The target is a carboxymuconolactone decarboxylase-like domain-containing protein.

Target sequence: MPNSSSNEAAHKELYDAGIVMRRKVMGDAYVDNQLKQGVSDFMKPMQDLATEAAWGTIWTRPGLELKQRSLIVIALLASQGKEAELAGHIRGAVNNGATEIEIRETLLQTATYSGMPTGMVSFRVGDATIKKLKEEGKLP

Starting minibinder sequence: SIYEKIIEESEKGLPIVRIEIEKVKEAIMKTKDYNEEPQLVKILAKLFEIEVAHEFAAWHAEIKLNQ

Every structure and every effect on binding described here is a computed prediction, not a measurement.

The first candidate carries Glu51Ala and is predicted to bind far more weakly than the starting design. In that design, Glu51 sits on the binder's second helix and forms a salt bridge with the target's Arg124. Alanine has neither the charge nor the reach to keep this pairing, which probably accounts for the loss. The candidate cannot be placed reliably on the target, so its own contacts are unknown. The starting design remains the incumbent, the best design so far and the one on which the next candidate is built.

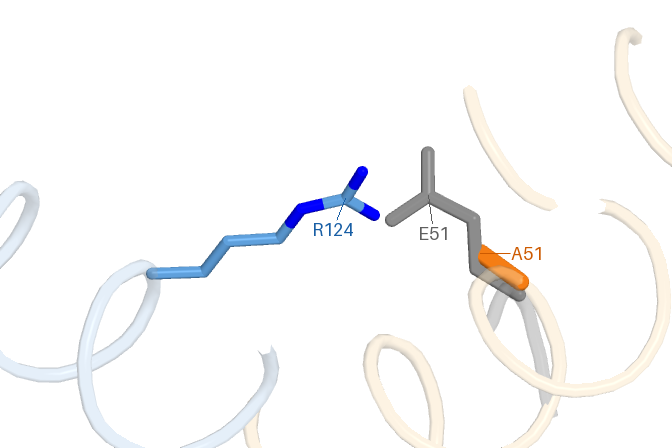
Glu51Ala beside the target's Arg124, with the old side chain in gray, the new one in orange and the target's residue in blue. Dashes in these pictures mark polar contacts in a single prediction; only those that persist from model to model count as bonds in the text.

Glu55Ala, one turn further along the same helix, is predicted to weaken binding severely. The binder's Glu55 also pairs with the target's Arg124, whose broad guanidinium group can engage more than one carboxylate. No dependable arrangement of the complex emerges with alanine here. Since the binder still has Glu51, the two glutamates do not appear to be spares for each other.

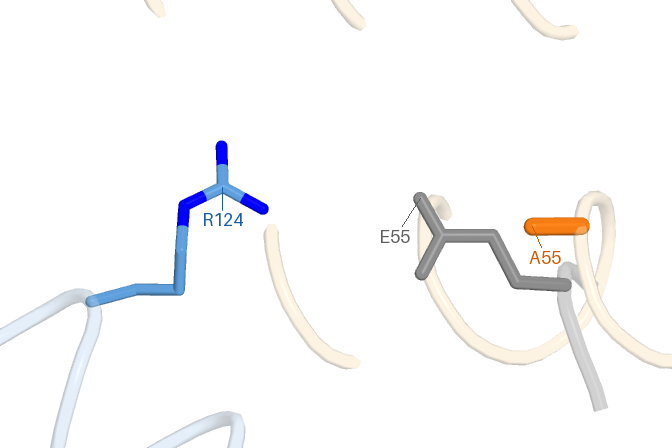
Glu55Ala, shown with Arg124 of the target.

With Ala45Ile, the modelled interface deteriorates sharply. The incumbent's Ala45, on the second helix, rests its methyl group against the target's Glu83. Isoleucine is larger and branches close to the backbone, so a plausible reading is that it holds the two surfaces apart where they need to come close. The candidate's position is too uncertain to confirm a clash.

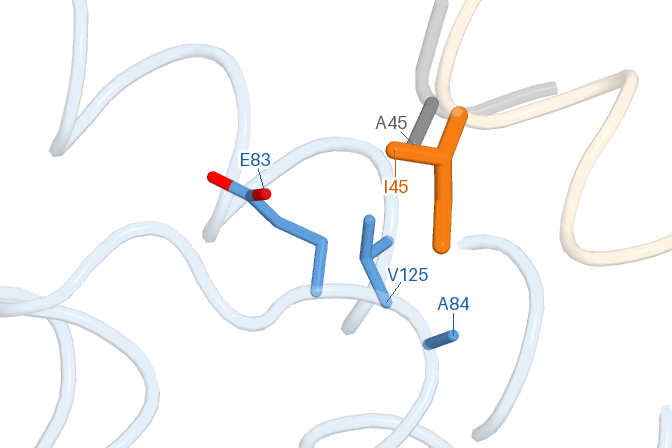
Ala45Ile among the target's Glu83, Ala84 and Val125.

Asn35His + Phe56Ala is predicted to be harmful. These positions lie far apart on the binder's second helix: Asn35 hydrogen-bonds to the target's Asn33 and Gln37, while Phe56 lies against its Met116 and Pro117. Histidine presents donors and acceptors in a different geometry from an amide, and alanine gives up the whole aromatic ring. Either change could be responsible, and there is no trustworthy model of the complex to help separate them.

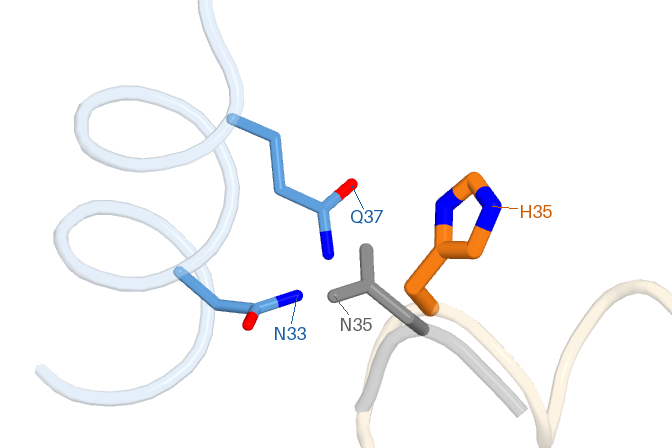
Asn35His next to Asn33 and Gln37 of the target.

The next candidate, Phe56Asp + Ala58Glu, is predicted to destabilize the complex. Aspartate puts a charge where the binder's ring covered the nonpolar Met116 and Pro117 of the target. Ala58, on the same binder helix, has no consistent partner across the interface, and the contacts of both new residues are unresolved. The result fits a preference for a hydrophobic side chain at position 56, although the added glutamate may contribute too.

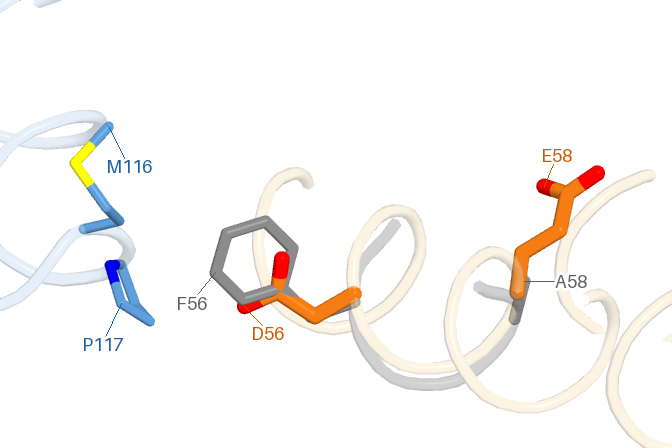
Phe56Asp + Ala58Glu, with the target's Met116 and Pro117.

Ala45Asp + Phe56Ile is predicted to bind much more weakly than the incumbent. Aspartate brings both extra bulk and a negative charge to the binder position that touches the target's Glu83, so crowding and repulsion are both plausible. Isoleucine keeps position 56 hydrophobic but may cover the target's Met116 and Pro117 less well than a flat ring does. The candidate finds no convincing placement, and the loss cannot be divided between its mutations.

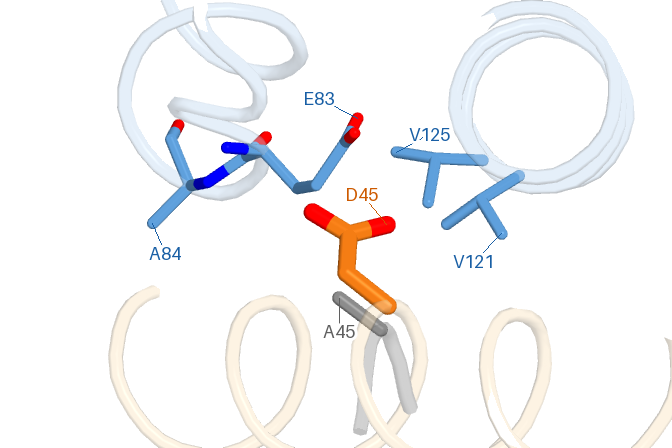
Ala45Asp overlaid on the incumbent's pose, with the target's Glu83, Ala84, Val121 and Val125.

For Phe48Glu + Glu55Asn, the prediction is a greatly destabilized complex. Phe48, in the middle of the binder's second helix, nestles against the target's Val121, Arg124 and Val125. A glutamate there might in principle pair with the arginine, but it would have to shed water beside the valines. Meanwhile, asparagine removes the charge behind Glu55's salt bridge to that arginine. The new contacts cannot be read with any confidence, and since Glu55Ala was so costly alone, this candidate says little about position 48 itself.

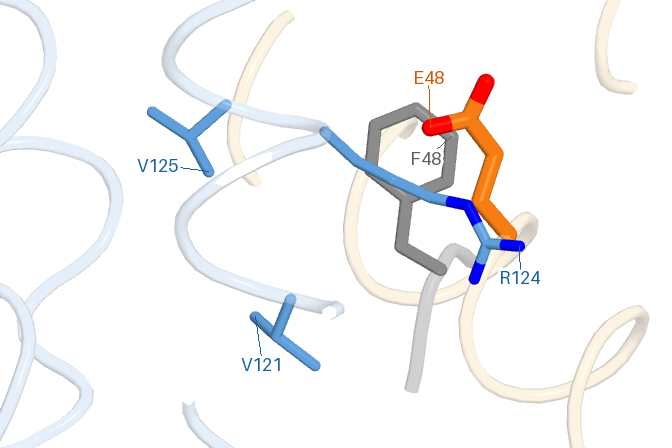
Phe48Glu facing Val121, Arg124 and Val125 of the target.

Met29Val + Glu37Asp is predicted to be very harmful. Met29, on the binder's first helix, lies along the target's Lys131, Lys132 and Glu135, charged residues whose carbon stems offer a surface for packing. Glu37, on the second helix, forms salt bridges with the target's Arg91 and Lys132. Both mutations keep the general chemistry while shortening the side chain, so lost reach is a reasonable guess, though no reliable bound structure is available to check it.

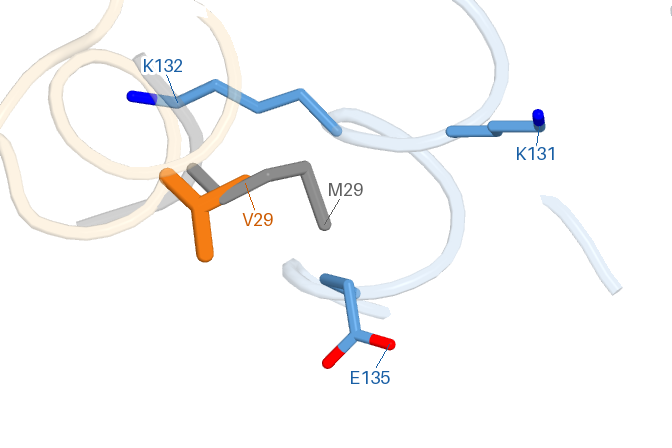
Met29Val superimposed on the incumbent's pose, near the target's Lys131, Lys132 and Glu135.

The modelled interface deteriorates badly with Glu51Trp + Glu55Asp. Both of the binder's glutamates that pair with the target's Arg124 change at once. Tryptophan can stack against an arginine but offers no negative charge, and aspartate holds its charge closer to the backbone. Together they seem unable to replace the original salt bridges, and where the candidate would sit is unclear.

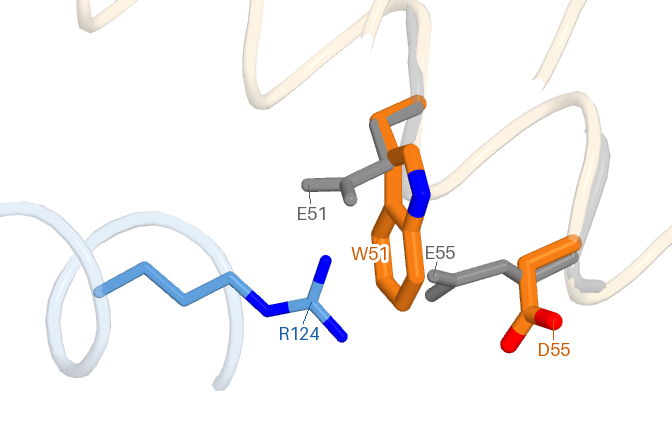
Glu51Trp + Glu55Asp laid onto the incumbent's pose around the target's Arg124.

Glu37Asp on its own is predicted to weaken binding drastically. The side chain loses just one methylene group, yet the binder no longer settles into a credible position. The likely reason is that the carboxylate needs glutamate's length to reach the target's Arg91 and Lys132. This mutation is enough to produce a loss like that of Met29Val + Glu37Asp, which leaves the effect of the valine unknown. A substitution that looks conservative in a sequence can be a large change at an interface.

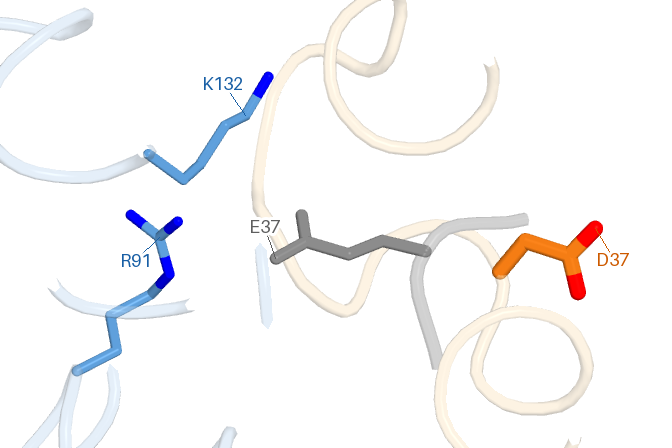
Glu37Asp with Arg91 and Lys132 of the target.

Ala45His is predicted to destabilize the complex greatly. An imidazole ring replaces the methyl group that met the target's Glu83. Histidine could in principle hydrogen-bond to a glutamate, but no well-defined complex appears to support that idea. Hydrophobic, acidic and aromatic replacements have now all fared poorly at binder position 45, the acidic one alongside another mutation. What they share is greater size, which suggests that space is the constraint.

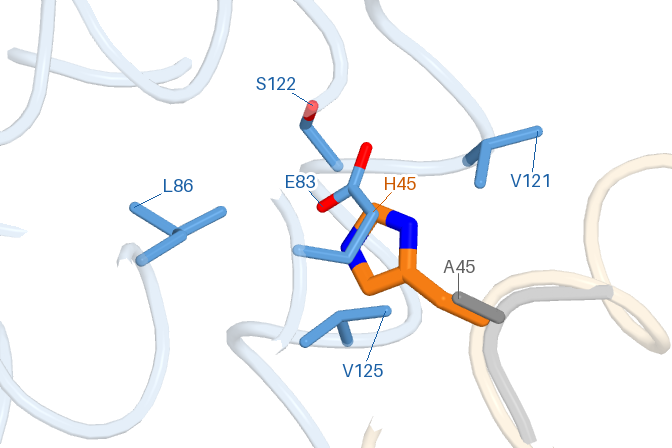
Ala45His placed on the incumbent's pose, with the target's Glu83, Leu86, Val121, Ser122 and Val125.

A candidate bearing Met29Asp + Tyr34Thr is predicted to bind far more weakly. Tyr34, at the beginning of the binder's second helix, leans on the target's Ala29 and Asn33 and makes a backbone hydrogen bond to the latter. Threonine cannot span the same surface. Aspartate at binder position 29 might attract the target's Lys131 and Lys132, but it sacrifices methionine's long nonpolar chain. Lost packing at either site could explain the outcome, though the candidate's own contacts remain undetermined.

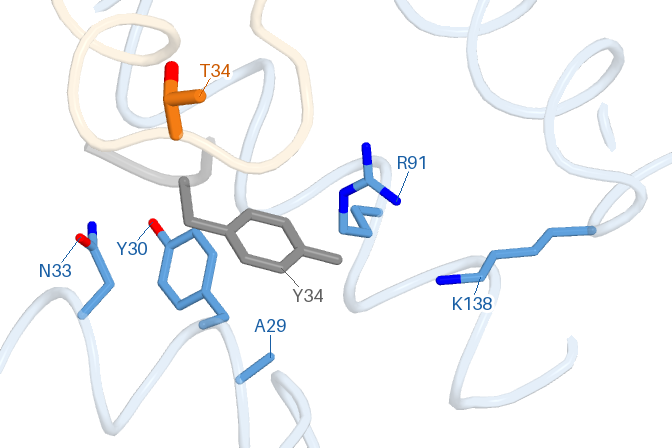
Tyr34Thr overlaid on the incumbent's pose, among the target's Ala29, Tyr30, Asn33, Arg91 and Lys138.

Glu51Tyr is predicted to be strongly harmful. A neutral phenol takes the place of the carboxylate that paired with the target's Arg124, and the binder's placement becomes uncertain. Alanine and tyrosine, each tested alone, differ greatly in size and give the same kind of result. The missing negative charge is the simplest explanation, and it also fits the candidate that had tryptophan here.

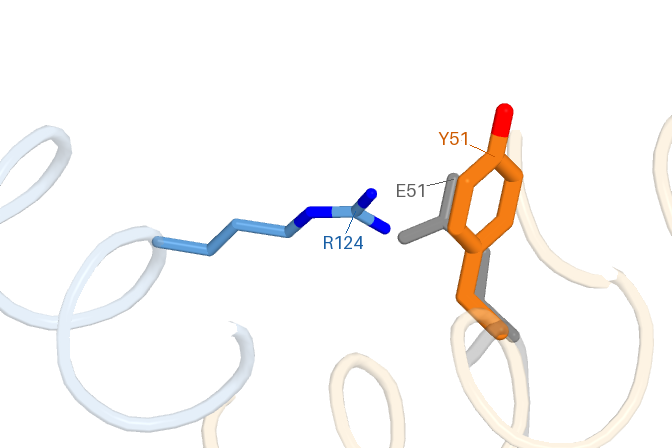
Glu51Tyr set onto the incumbent's pose beside the target's Arg124.

Glu37Ser + Glu49Ile is predicted to weaken binding by a wide margin. Serine is short and uncharged, so it cannot reproduce Glu37's salt bridges to the target's Arg91 and Lys132. Glu49, further along the binder's second helix, touches the target's Val121, which would seem a reasonable neighbour for isoleucine. With no firm structure to inspect, suspicion falls on position 37 because of Glu37Asp, but the isoleucine's own effect is not isolated.

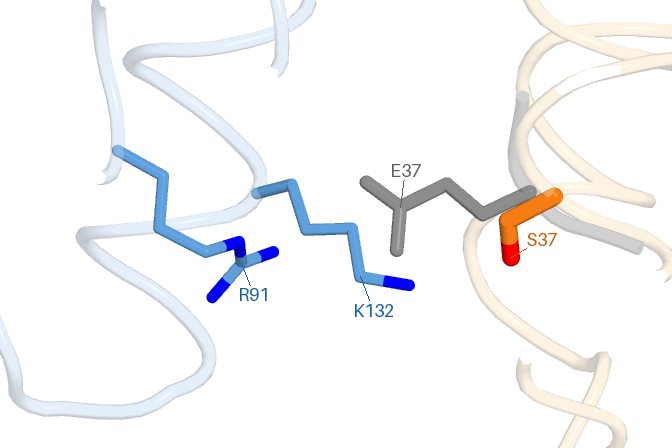
Glu37Ser superimposed on the incumbent's pose, with the target's Arg91 and Lys132.

Pro38Tyr is predicted to strengthen binding greatly. Pro38, early in the binder's second helix, only grazes the target's Ala84. Tyrosine reaches further, lying against both Ala84 and Glu85 of the target and forming a hydrogen bond with Glu85. A ring tipped with a hydroxyl suits a patch that is partly nonpolar and partly acidic, and the gain probably comes from putting a nearly idle position to work. This candidate becomes the incumbent, and Tyr38 is carried forward.

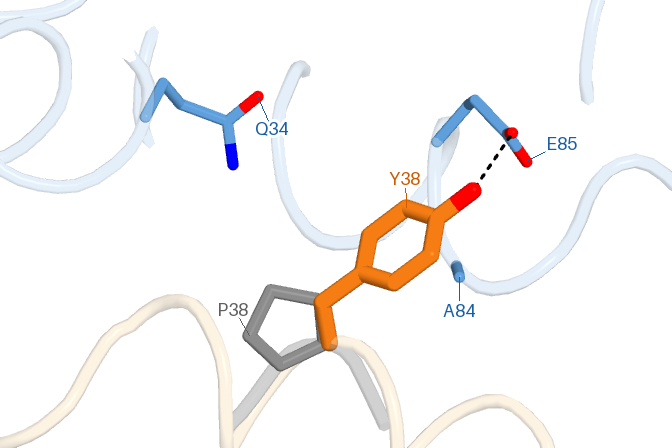
Pro38Tyr alongside Gln34, Ala84 and Glu85 of the target.

Adding Val52Ile gives a candidate that is predicted to bind more weakly than the new incumbent. Val52, on the binder's second helix, fits against the target's Pro117, Met120 and Val121. Isoleucine keeps Met120 and Val121 but exchanges Pro117 for Arg124, and the effects spread. The binder's Phe56 loses its contact with the target's Met116 and Pro117, and its Glu49 comes close to the like-charged Glu83 of the target. New packing between the binder's Glu37 and the target's Lys132 apparently does not compensate. The extra carbon may shift the helix away from a snug fit, and Val52 is retained.

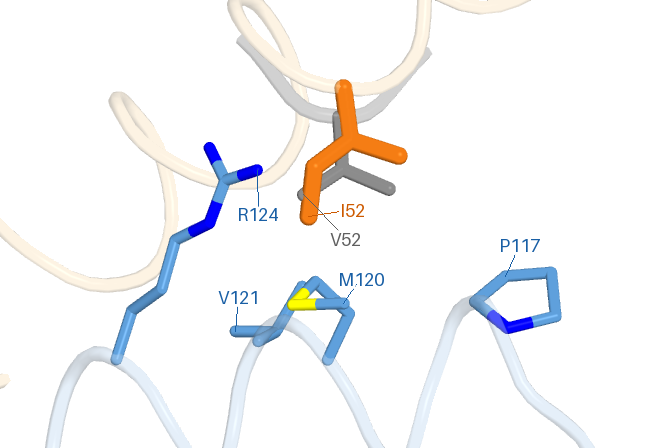
Val52Ile with the target's Pro117, Met120, Val121 and Arg124.

With Phe48Leu + Glu49Lys, the modelled interface improves. Leucine preserves the binder's contact with the target's Arg124 and Val125 while giving up Val121. Next to it on the second helix, lysine still touches Val121, as the glutamate did, and adds a salt bridge to the target's Glu83. Reversing the charge near an acidic residue is an appealing explanation, but neither mutation is tested alone, so the credit belongs to the pair. Both are kept.

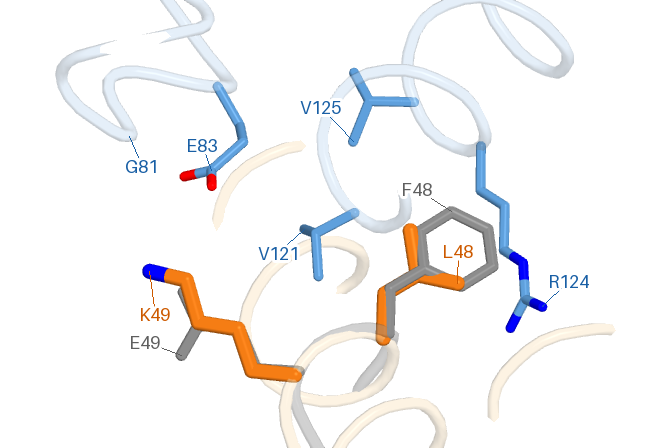
Phe48Leu + Glu49Lys among the target's Gly81, Glu83, Val121, Arg124 and Val125.

The best design overall is the starting minibinder with Pro38Tyr + Phe48Leu + Glu49Lys. It is predicted to bind far more tightly than the starting design, and its interface is modelled with confidence.

Final sequence: SIYEKIIEESEKGLPIVRIEIEKVKEAIMKTKDYNEEYQLVKILAKLLKIEVAHEFAAWHAEIKLNQ

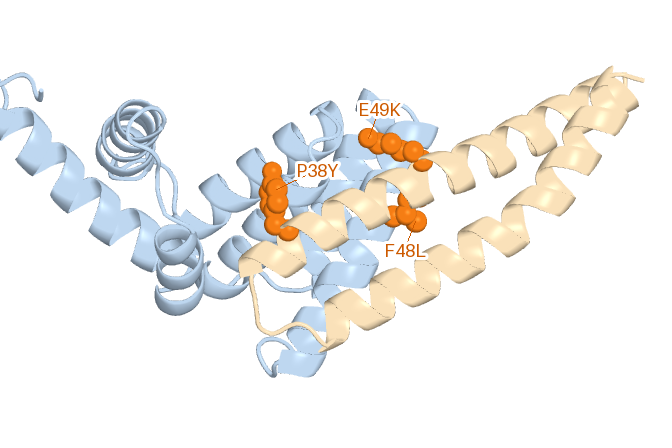
The whole final complex, with the target in pale blue, the binder in pale orange and the side chains that differ from the start as orange spheres.

For this target, the predictions favor a binder whose second helix matches a series of charged residues and fills the nonpolar patches between them. The clearest preferences are for glutamate at binder positions 51 and 55, facing the target's Arg124, and at position 37, reaching its Arg91 and Lys132. Tyrosine is favored at position 38, where it adds packing and a hydrogen bond at the target's Ala84 and Glu85 patch. Leucine at 48 and lysine at 49 are favored as a pair, giving hydrophobic contact with the target's Val125 and a positive charge for its Glu83.

Close fit appears to matter elsewhere: alanine is preferred at binder position 45, and valine over isoleucine at 52. The case for keeping the binder's Met29, Tyr34, Asn35 and Phe56 is less direct, because each changes only in company, but their contacts suggest a long nonpolar chain at 29, aromatic rings at 34 and 56, and a hydrogen-bonding amide at 35. The predictions argue against removing the charge at 51 or 55, shortening the glutamate at 37, and adding bulk at 45 or 52.